A minibinder against a YwqK family antitoxin

The target was an antitoxin of the YwqK family from Bacteroidota, possibly a single domain of the protein, and the starting design was a three-helix minibinder of 66 residues. All structures and binding outcomes described here came from computer prediction, not from laboratory measurement.

Target sequence: MKIGAYIALVLLCGSLGAEGQAMNSPVPKRTDDINKTDSRGLKNGMWLNKQSSRMGEDGFSEFGTYDHGNKTGLWYKLNGEGELLAIETFRNNILDGEVKYYDKGKLTCVGYYRGLNPAHDFDTVRVIDPTDEKEVTRIIPTDKGTMRHGMWRFYDPENGRLVREEDYQVDEMIYHKDYDYSKEDSVYYQKRNAGMPHNKGRAYQPPLSKQVSYIKGS

Starting design: SLKEELEEIVEKLPSMSLDELKDLLQQLYQFYQEDIEDSPDASEEERQMTIKVMAIIFEYIVEKQQ

Co-folded model of the target and the binder:
Amino acid sequence: MKIGAYIALVLLCGSLGAEGQAMNSPVPKRTDDINKTDSRGLKNGMWLNKQSSRMGEDGFSEFGTYDHGNKTGLWYKLNGEGELLAIETFRNNILDGEVKYYDKGKLTCVGYYRGLNPAHDFDTVRVIDPTDEKEVTRIIPTDKGTMRHGMWRFYDPENGRLVREEDYQVDEMIYHKDYDYSKEDSVYYQKRNAGMPHNKGRAYQPPLSKQVSYIKGS
Amino acid sequence: SLKEELEEIVEKLPSMSLDELKDLLQQLYQFYQEDIEDSPDASEEERQMTIKVMAIIFEYIVEKQQ
């Protein structure tokens, strides 16, 4: 659906007021107030936080949703120039889900965190032993908060190419692969484009299939 | 195009009331989550522009709430 038609409807209705979202899920209208606190003084609902530059850190802005003092859902972090720095997924103030990181607005990393449930002293995680590929169950103290668990992909910000993959189980790297687009890919791409830019669906793409390496240990 | 629609939104922001800005932000946020965030048809530039516009709307809201 076109955003313009949707937004224009909202604007044309003028003061639909805070309640003018009939086709949305049943979200209470007044809980959408911005930068508000709940009855206990905890941040709640949509928030924009700004942090000025400090010793050792550049300033940034971030926005997202609080649930009674806890970050939840997607959070967007931008530098002072409005360029995206990060998109992070939270549950109960803990990183849990996909994260994306950027350098000068260019995607450099997509990864995953698994948040540990603080309602219990321990959580259980099913993992694969990389030496024999058998599934085992690990018991993890929840005070760790979160852990890398899943695939992490790294991109060259200049051209958007995938340059590295890492697979984590409970913060332990069990596999990685580096993609070398050095001379061979550069020569192929330059030759293809040097006065002969073929149009067809032949994107240059390194073979992704069986180039896997396992990391010993962990 | 999405870029043209977002540019139109930015041009209208100074004339919008606080309630209109809040409604707009909520609608744009839902639109982003449902139609842009993981869509194979949306470019990375479109995703980032949408996020940037949401941040701009947010700044207008904070200013008017003071």

The binder's third helix lay across the target's strands, meeting Met46, Leu48, Phe63, Tyr76, Leu78 and Leu84. Its second helix reached the same surface and formed salt bridges with Lys29 and Asp33 in a target loop. Its first helix rested on Ile3 and Ile7 in the target's N-terminal helix. Each new design was made from the best one so far, called the working design, and compared with it.

1. The first design combined Leu2Ile and Leu28Trp, replacing leucines in the first and second helices that both touched target Ile3. It ranked worse and was set aside. No reliable placement on the target emerged, so neither the branched isoleucine nor the bulky tryptophan could be singled out as the cause.

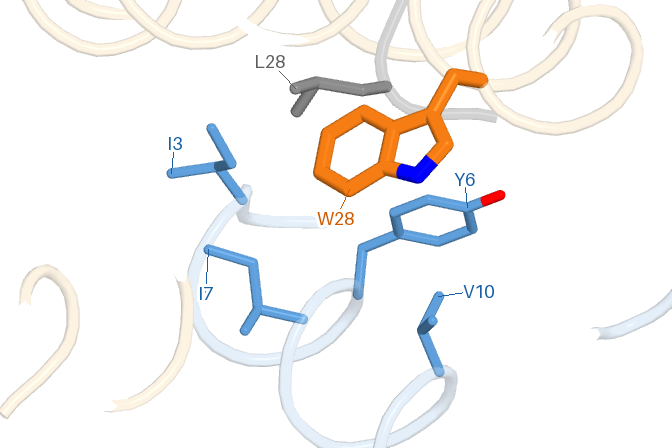
Leu28Trp near target Ile3, Tyr6, Ile7 and Val10, with the old side chain gray, the new one orange and target residues blue. These views use one predicted model apiece and draw its polar contacts as dashes; the text follows the consensus of the predictions, so the two can differ.

2. Lys22Leu replaced a second-helix lysine that formed a salt bridge with target Asp33. Predicted affinity increased, and this became the working design. The leucine lay against target Thr31 and Asp33. An exposed salt bridge often gains little over solvation by water, so nonpolar packing against this loop may have been worth more.

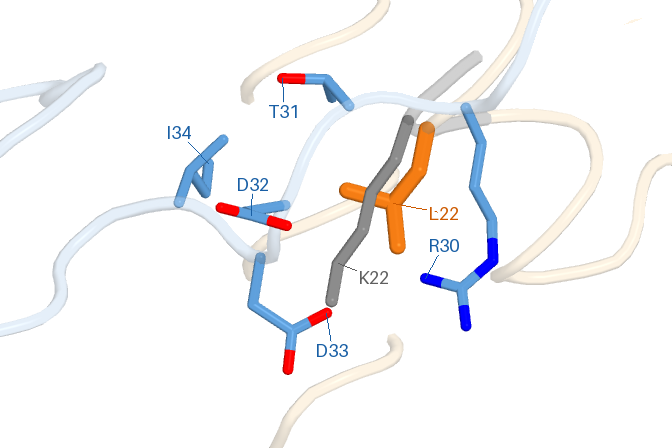
Lys22Leu beside the target loop from Arg30 to Ile34.

3. Glu37Tyr changed a residue in the loop between the second and third helices, where the glutamate touched target Leu74. The design ranked far better, and the mutation was carried forward. Tyrosine kept that contact, packed against target Lys100 and hydrogen-bonded to target Glu98. The gain probably came from exchanging a negative charge near Glu98 for a hydrogen-bond donor on a broad ring.

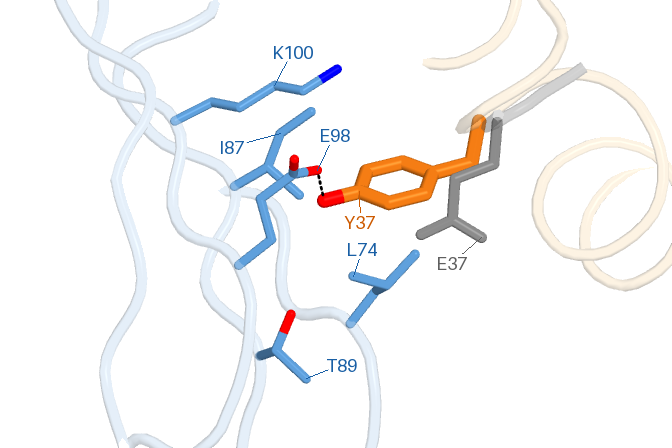
Glu37Tyr with target Leu74, Ile87, Glu98 and Lys100.

4. Tyr37Phe removed the hydroxyl from the tyrosine that met target Leu74, Lys100 and Glu98. Predicted affinity decreased sharply, so tyrosine stayed. Phenylalanine retained only the Leu74 contact. The ring alone was evidently insufficient, and the bond from the hydroxyl to Glu98 may also have held it against Lys100.

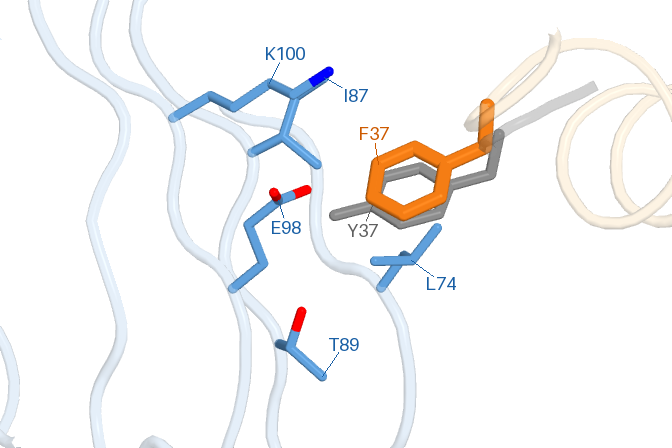
Tyr37Phe with target Leu74, Ile87, Glu98 and Lys100.

5. Ala55Tyr and Ile61Arg altered third-helix residues that touched target Phe63 and Ile34, respectively. The ranking was essentially unchanged, and neither was adopted. Tyr55 extended to target Leu48 and Leu78 and hydrogen-bonded to Ser61, while Arg61 added a salt bridge with target Asp33. Binder Gln65, however, lost its hold on target Asp33 and Ile34, so gains and losses may have cancelled.

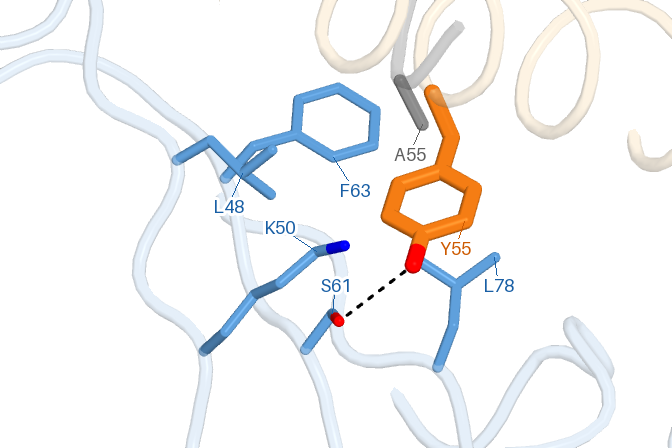
Ala55Tyr among target Leu48, Ser61, Phe63 and Leu78.

6. Gln48Ala shortened a third-helix glutamine that packed against target Leu84 and Tyr102 and hydrogen-bonded to the backbone of Gly105. The mutation was predicted to be damaging and was dropped. Alanine reached only Leu84. The site seemed to need both the length of glutamine and its amide, and new contacts made by binder Glu44 and Lys52 did not compensate.

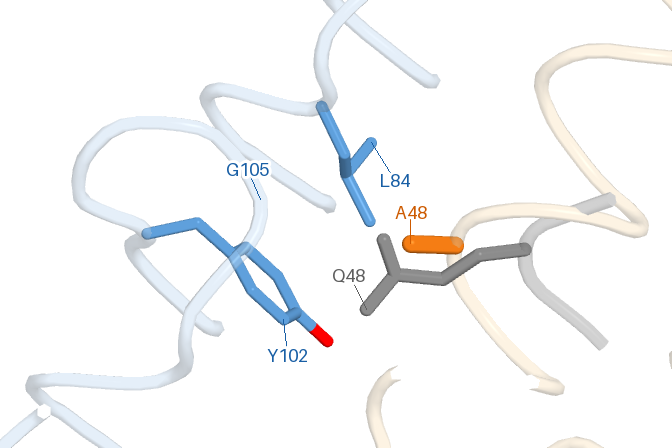
Gln48Ala facing target Leu84, Tyr102 and Gly105.

7. Gln26Phe replaced a second-helix glutamine hydrogen-bonded to target Thr31, and Ala55Leu enlarged the alanine on target Phe63. Together they were predicted to be advantageous, and both entered the working design. Phe26 lay along target Pro28, Lys29 and Arg30, while Leu55 met target Leu48, Ser61, Phe63 and Leu78. Binder Asp23 also gained a salt bridge with target Arg30. Fuller nonpolar packing was a plausible reason, though this comparison could not divide the credit.

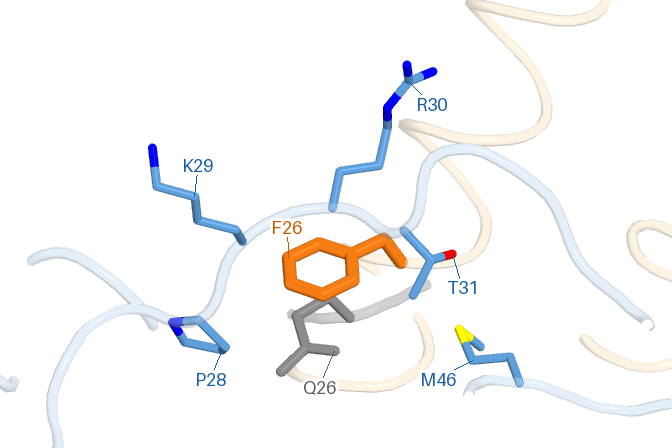
Gln26Phe beside target Pro28, Lys29, Arg30 and Thr31.

8. Glu8Leu changed a first-helix residue with no persistent target contact, and Leu25Tyr changed a second-helix leucine resting on target Met46. The pair ranked far worse and was discarded. Leu8 stayed clear of the target. Tyr25 reached target Phe63 as well as Met46, but binder Tyr29 lost its packing on target Phe63 and Gly64. The larger ring may have crowded its neighbor, although an effect of Leu8 on the binder itself could not be excluded.

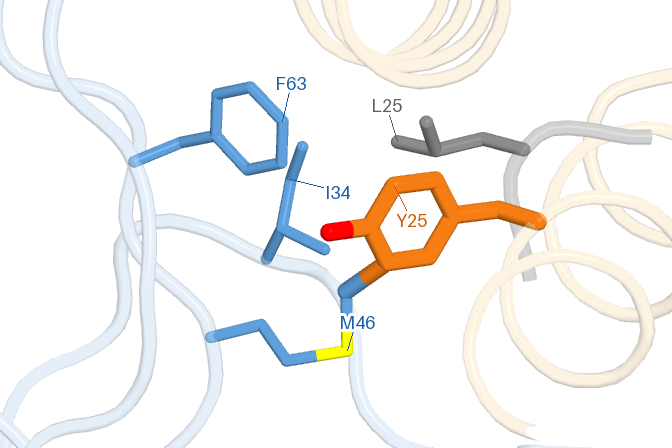
Leu25Tyr near target Ile34, Met46 and Phe63.

9. Glu34Met replaced a second-helix glutamate that had no lasting contact with the target. Predicted affinity held about steady, and the working design was kept. Methionine found no partner either, which suggested that added hydrophobicity had little to offer at this position.

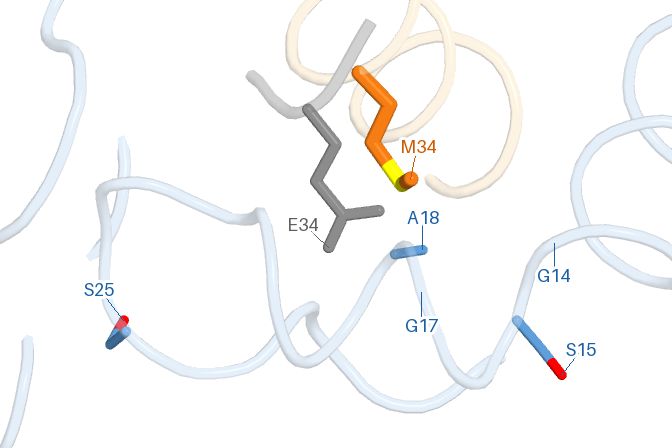
Glu34Met, shown with target Gly14, Ser15, Gly17, Ala18 and Ser25.

10. Glu8Asp shortened the first-helix glutamate that stood clear of the target. The change was predicted to be tolerated, but was not taken up. Aspartate kept the charge and likewise made no regular contact, as might be expected of a conservative exchange outside the interface.

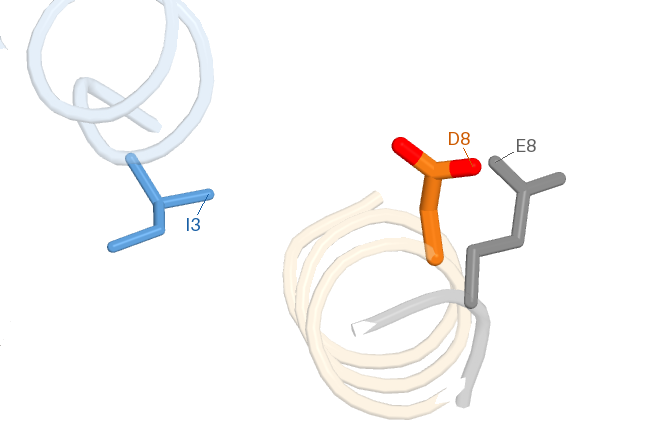
Glu8Asp, shown with target Ile3.

11. Glu5Met altered a first-helix residue that only grazed target Ile3, while Ile51Glu replaced a third-helix isoleucine nestled among target Phe63, Tyr76, Leu78, Leu84 and Ile87. Predicted affinity decreased steeply, and the pair was rejected. The binder could no longer be placed with confidence. Burying a carboxylate in so nonpolar a patch was the likeliest cause, although Ile51Glu was not tested alone.

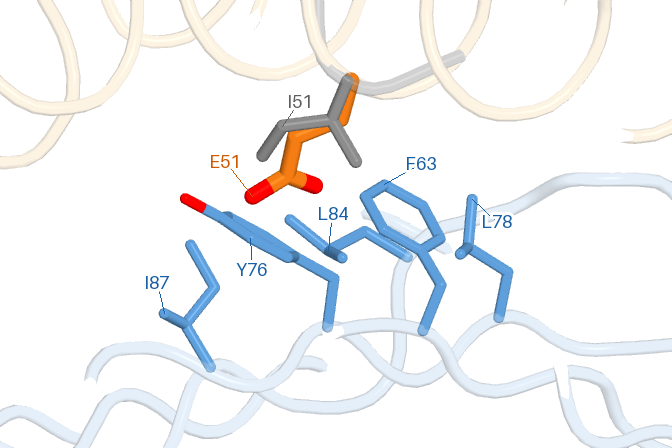
Ile51Glu among target Phe63, Tyr76, Leu78, Leu84 and Ile87, with the variant superimposed on the earlier design's pose.

12. Glu59Asp shortened a third-helix side chain that formed a salt bridge with target Lys50. The design ranked about level with the working design, which remained in place. Aspartate preserved the bridge, presumably because the flexible lysine could reach an acid of either length.

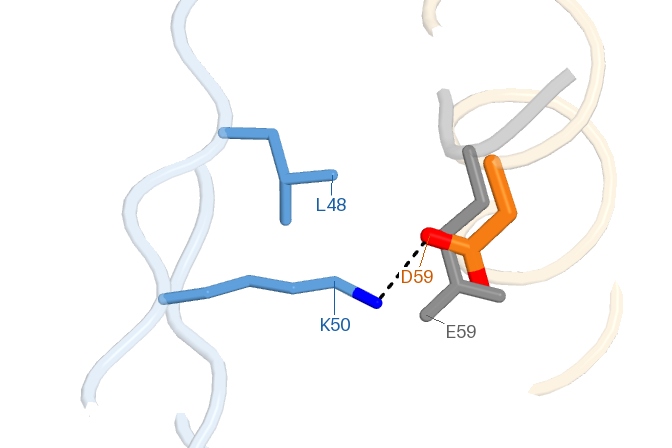
Glu59Asp with target Leu48 and Lys50.

13. Ile9Trp enlarged a first-helix residue touching target Ile7, and Glu34Ser changed the second-helix glutamate that lacked a target partner. This combination ranked worse and went no further. Trp9 met target Leu11 instead of Ile7, and Ser34 made no stable contact. Other binder residues picked up contacts along the target's N-terminal helix, while binder Gln65 lost its hydrogen bond to the backbone of target Ile34. The tryptophan may have shifted the fit, but its effect was not separated from that of the serine.

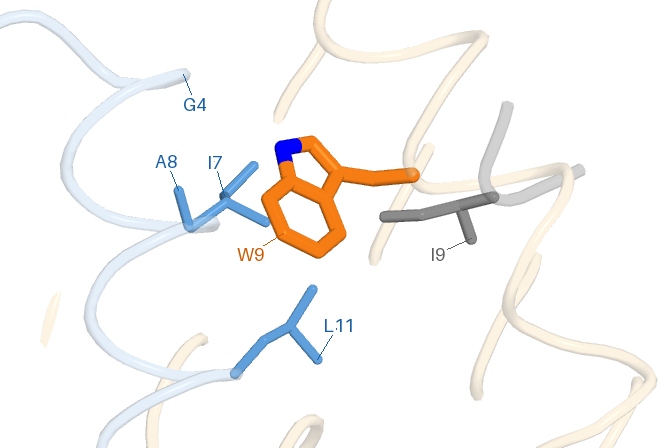
Ile9Trp beside target Gly4, Ile7, Ala8 and Leu11.

14. Leu25Ala trimmed the leucine that rested on target Met46. There was no appreciable change in predicted affinity, and leucine was retained. Alanine no longer reached the target, while binder Tyr29 gained a hydrogen bond to the backbone of target Leu74. The Met46 contact thus appeared dispensable, or easily offset by small adjustments.

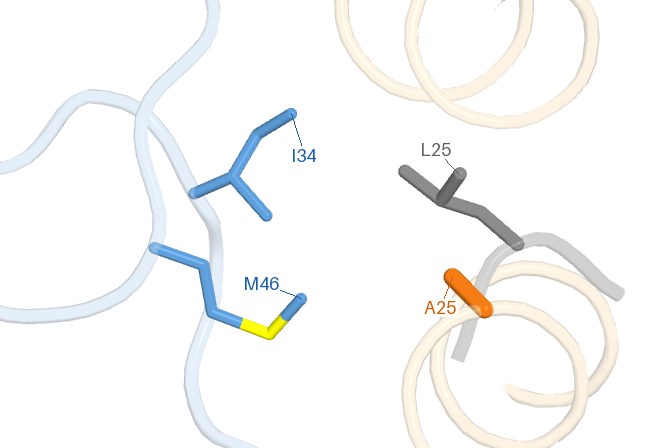
Leu25Ala near target Ile34 and Met46.

15. Glu45Met and Phe58Ile both fell in the third helix, where Glu45 had no regular target contact and Phe58 packed against target Ile34, Met46, Trp47, Leu48 and Phe63. They were predicted to be damaging together and were not kept. Met45 remained away from the target, and Ile58 lost touch with Met46 and Trp47. The smaller, branched side chain probably underfilled the space left by the ring, though the methionine could have contributed.

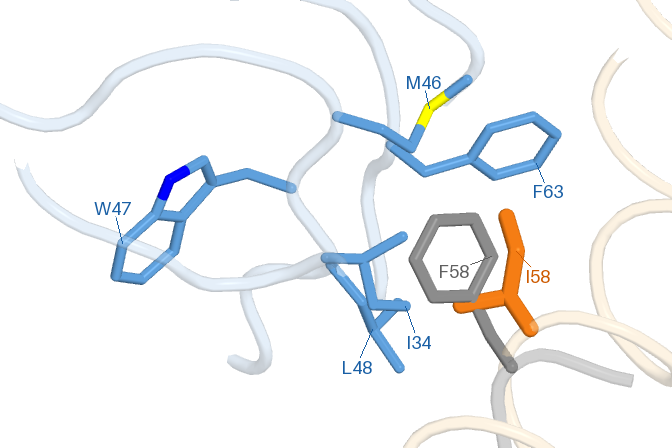
Phe58Ile among target Ile34, Met46, Trp47, Leu48 and Phe63.

16. Gln48Arg replaced the glutamine that met target Leu84, Tyr102 and Gly105, and Ile61Met replaced the isoleucine on target Ile34. Predicted affinity decreased, leaving the working design as it was. Met61 still touched Ile34. Arg48 kept the hydrogen bond to the Gly105 backbone but gave up Leu84 and Tyr102. As with alanine at this position, lost packing was a likely explanation, although here the second mutation left room for doubt.

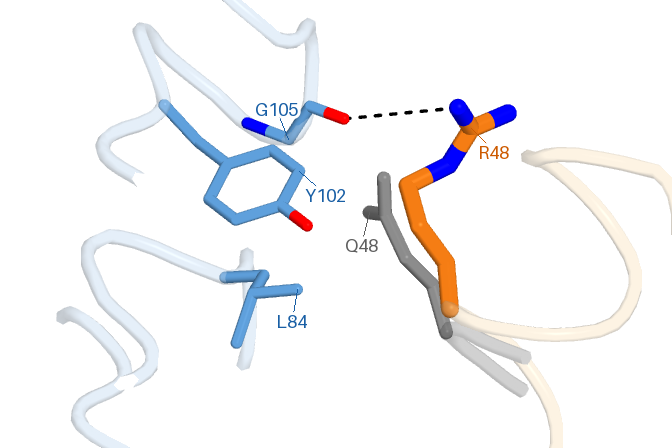
Gln48Arg facing target Leu84, Tyr102 and Gly105.

17. Phe26Asp put a small acid in place of the ring that lay along target Pro28, Lys29 and Arg30. It was predicted to be tolerated, and phenylalanine stayed. Aspartate merely brushed target Thr31, so the ring's packing seemed to be worth little. This pointed to Leu55 as the more likely source of the gain in design 7, without establishing it.

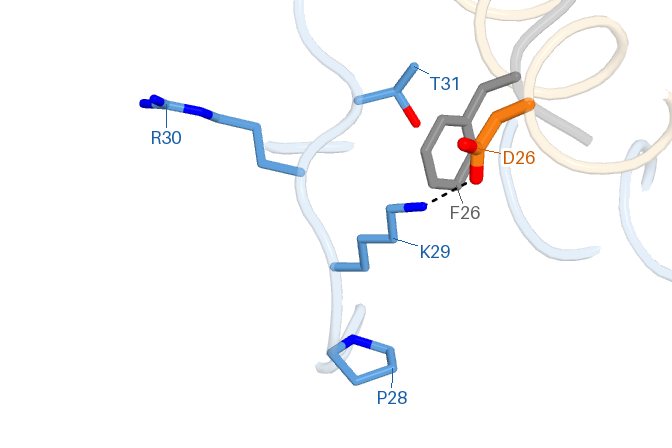
Phe26Asp beside target Pro28, Lys29, Arg30 and Thr31.

18. Asp23Lys reversed the charge of a second-helix residue that formed a salt bridge with target Arg30. The design ranked worse, and aspartate was retained. Lysine paired with target Glu19 instead, and binder Leu22 and Phe26 lost contacts with target Arg30 and Lys29, respectively. A positive charge probably sat poorly beside this basic loop, and the substitute bridge did not make up for it.

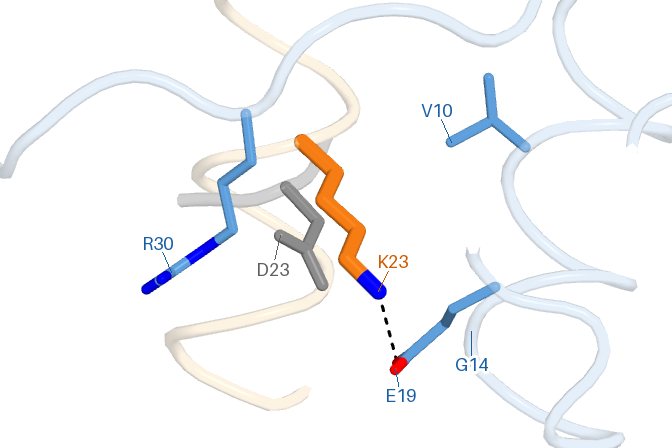
Asp23Lys with target Val10, Gly14, Glu19 and Arg30.

The best design overall was design 7, which carried Lys22Leu, Gln26Phe, Glu37Tyr and Ala55Leu. It ranked far better than the starting design, and its interface was predicted with confidence.

Final design: SLKEELEEIVEKLPSMSLDELLDLLFQLYQFYQEDIYDSPDASEEERQMTIKVMLIIFEYIVEKQQ

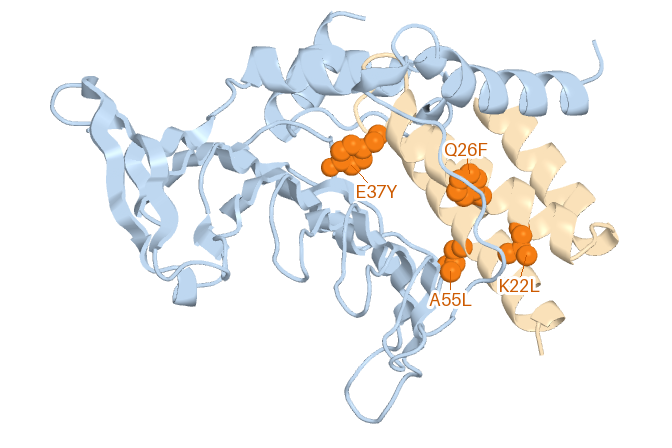
The whole final complex, with the target pale blue, the binder pale orange and the side chains that differ from the start as orange spheres.

The predictions favored a binder that covered the target's strands around Phe63 with nonpolar side chains from the third helix: isoleucine at 51, leucine at 55 and an aromatic ring at 58. The evidence for those choices came from paired mutations. Single mutations gave firmer support to the edges of this patch. Position 37 called most clearly for tyrosine, with its hydroxyl bonded to target Glu98, and position 48 for glutamine, which both packed on target Leu84 and Tyr102 and bonded to the Gly105 backbone. Along the target loop, the predictions preferred leucine to lysine at binder position 22, and an acid at 23 opposite target Arg30.

There was more latitude at binder positions 26 and 34, at 25 for a smaller residue, and at 8 and 59 for either acid. The predictions argued against removing the hydroxyl at 37, shortening 48 or placing a positive charge at 23. More tentatively, they also disfavored a charge at 51, arginine at 48, a smaller side chain at 58, and bulky rings at 9, 25 or 28.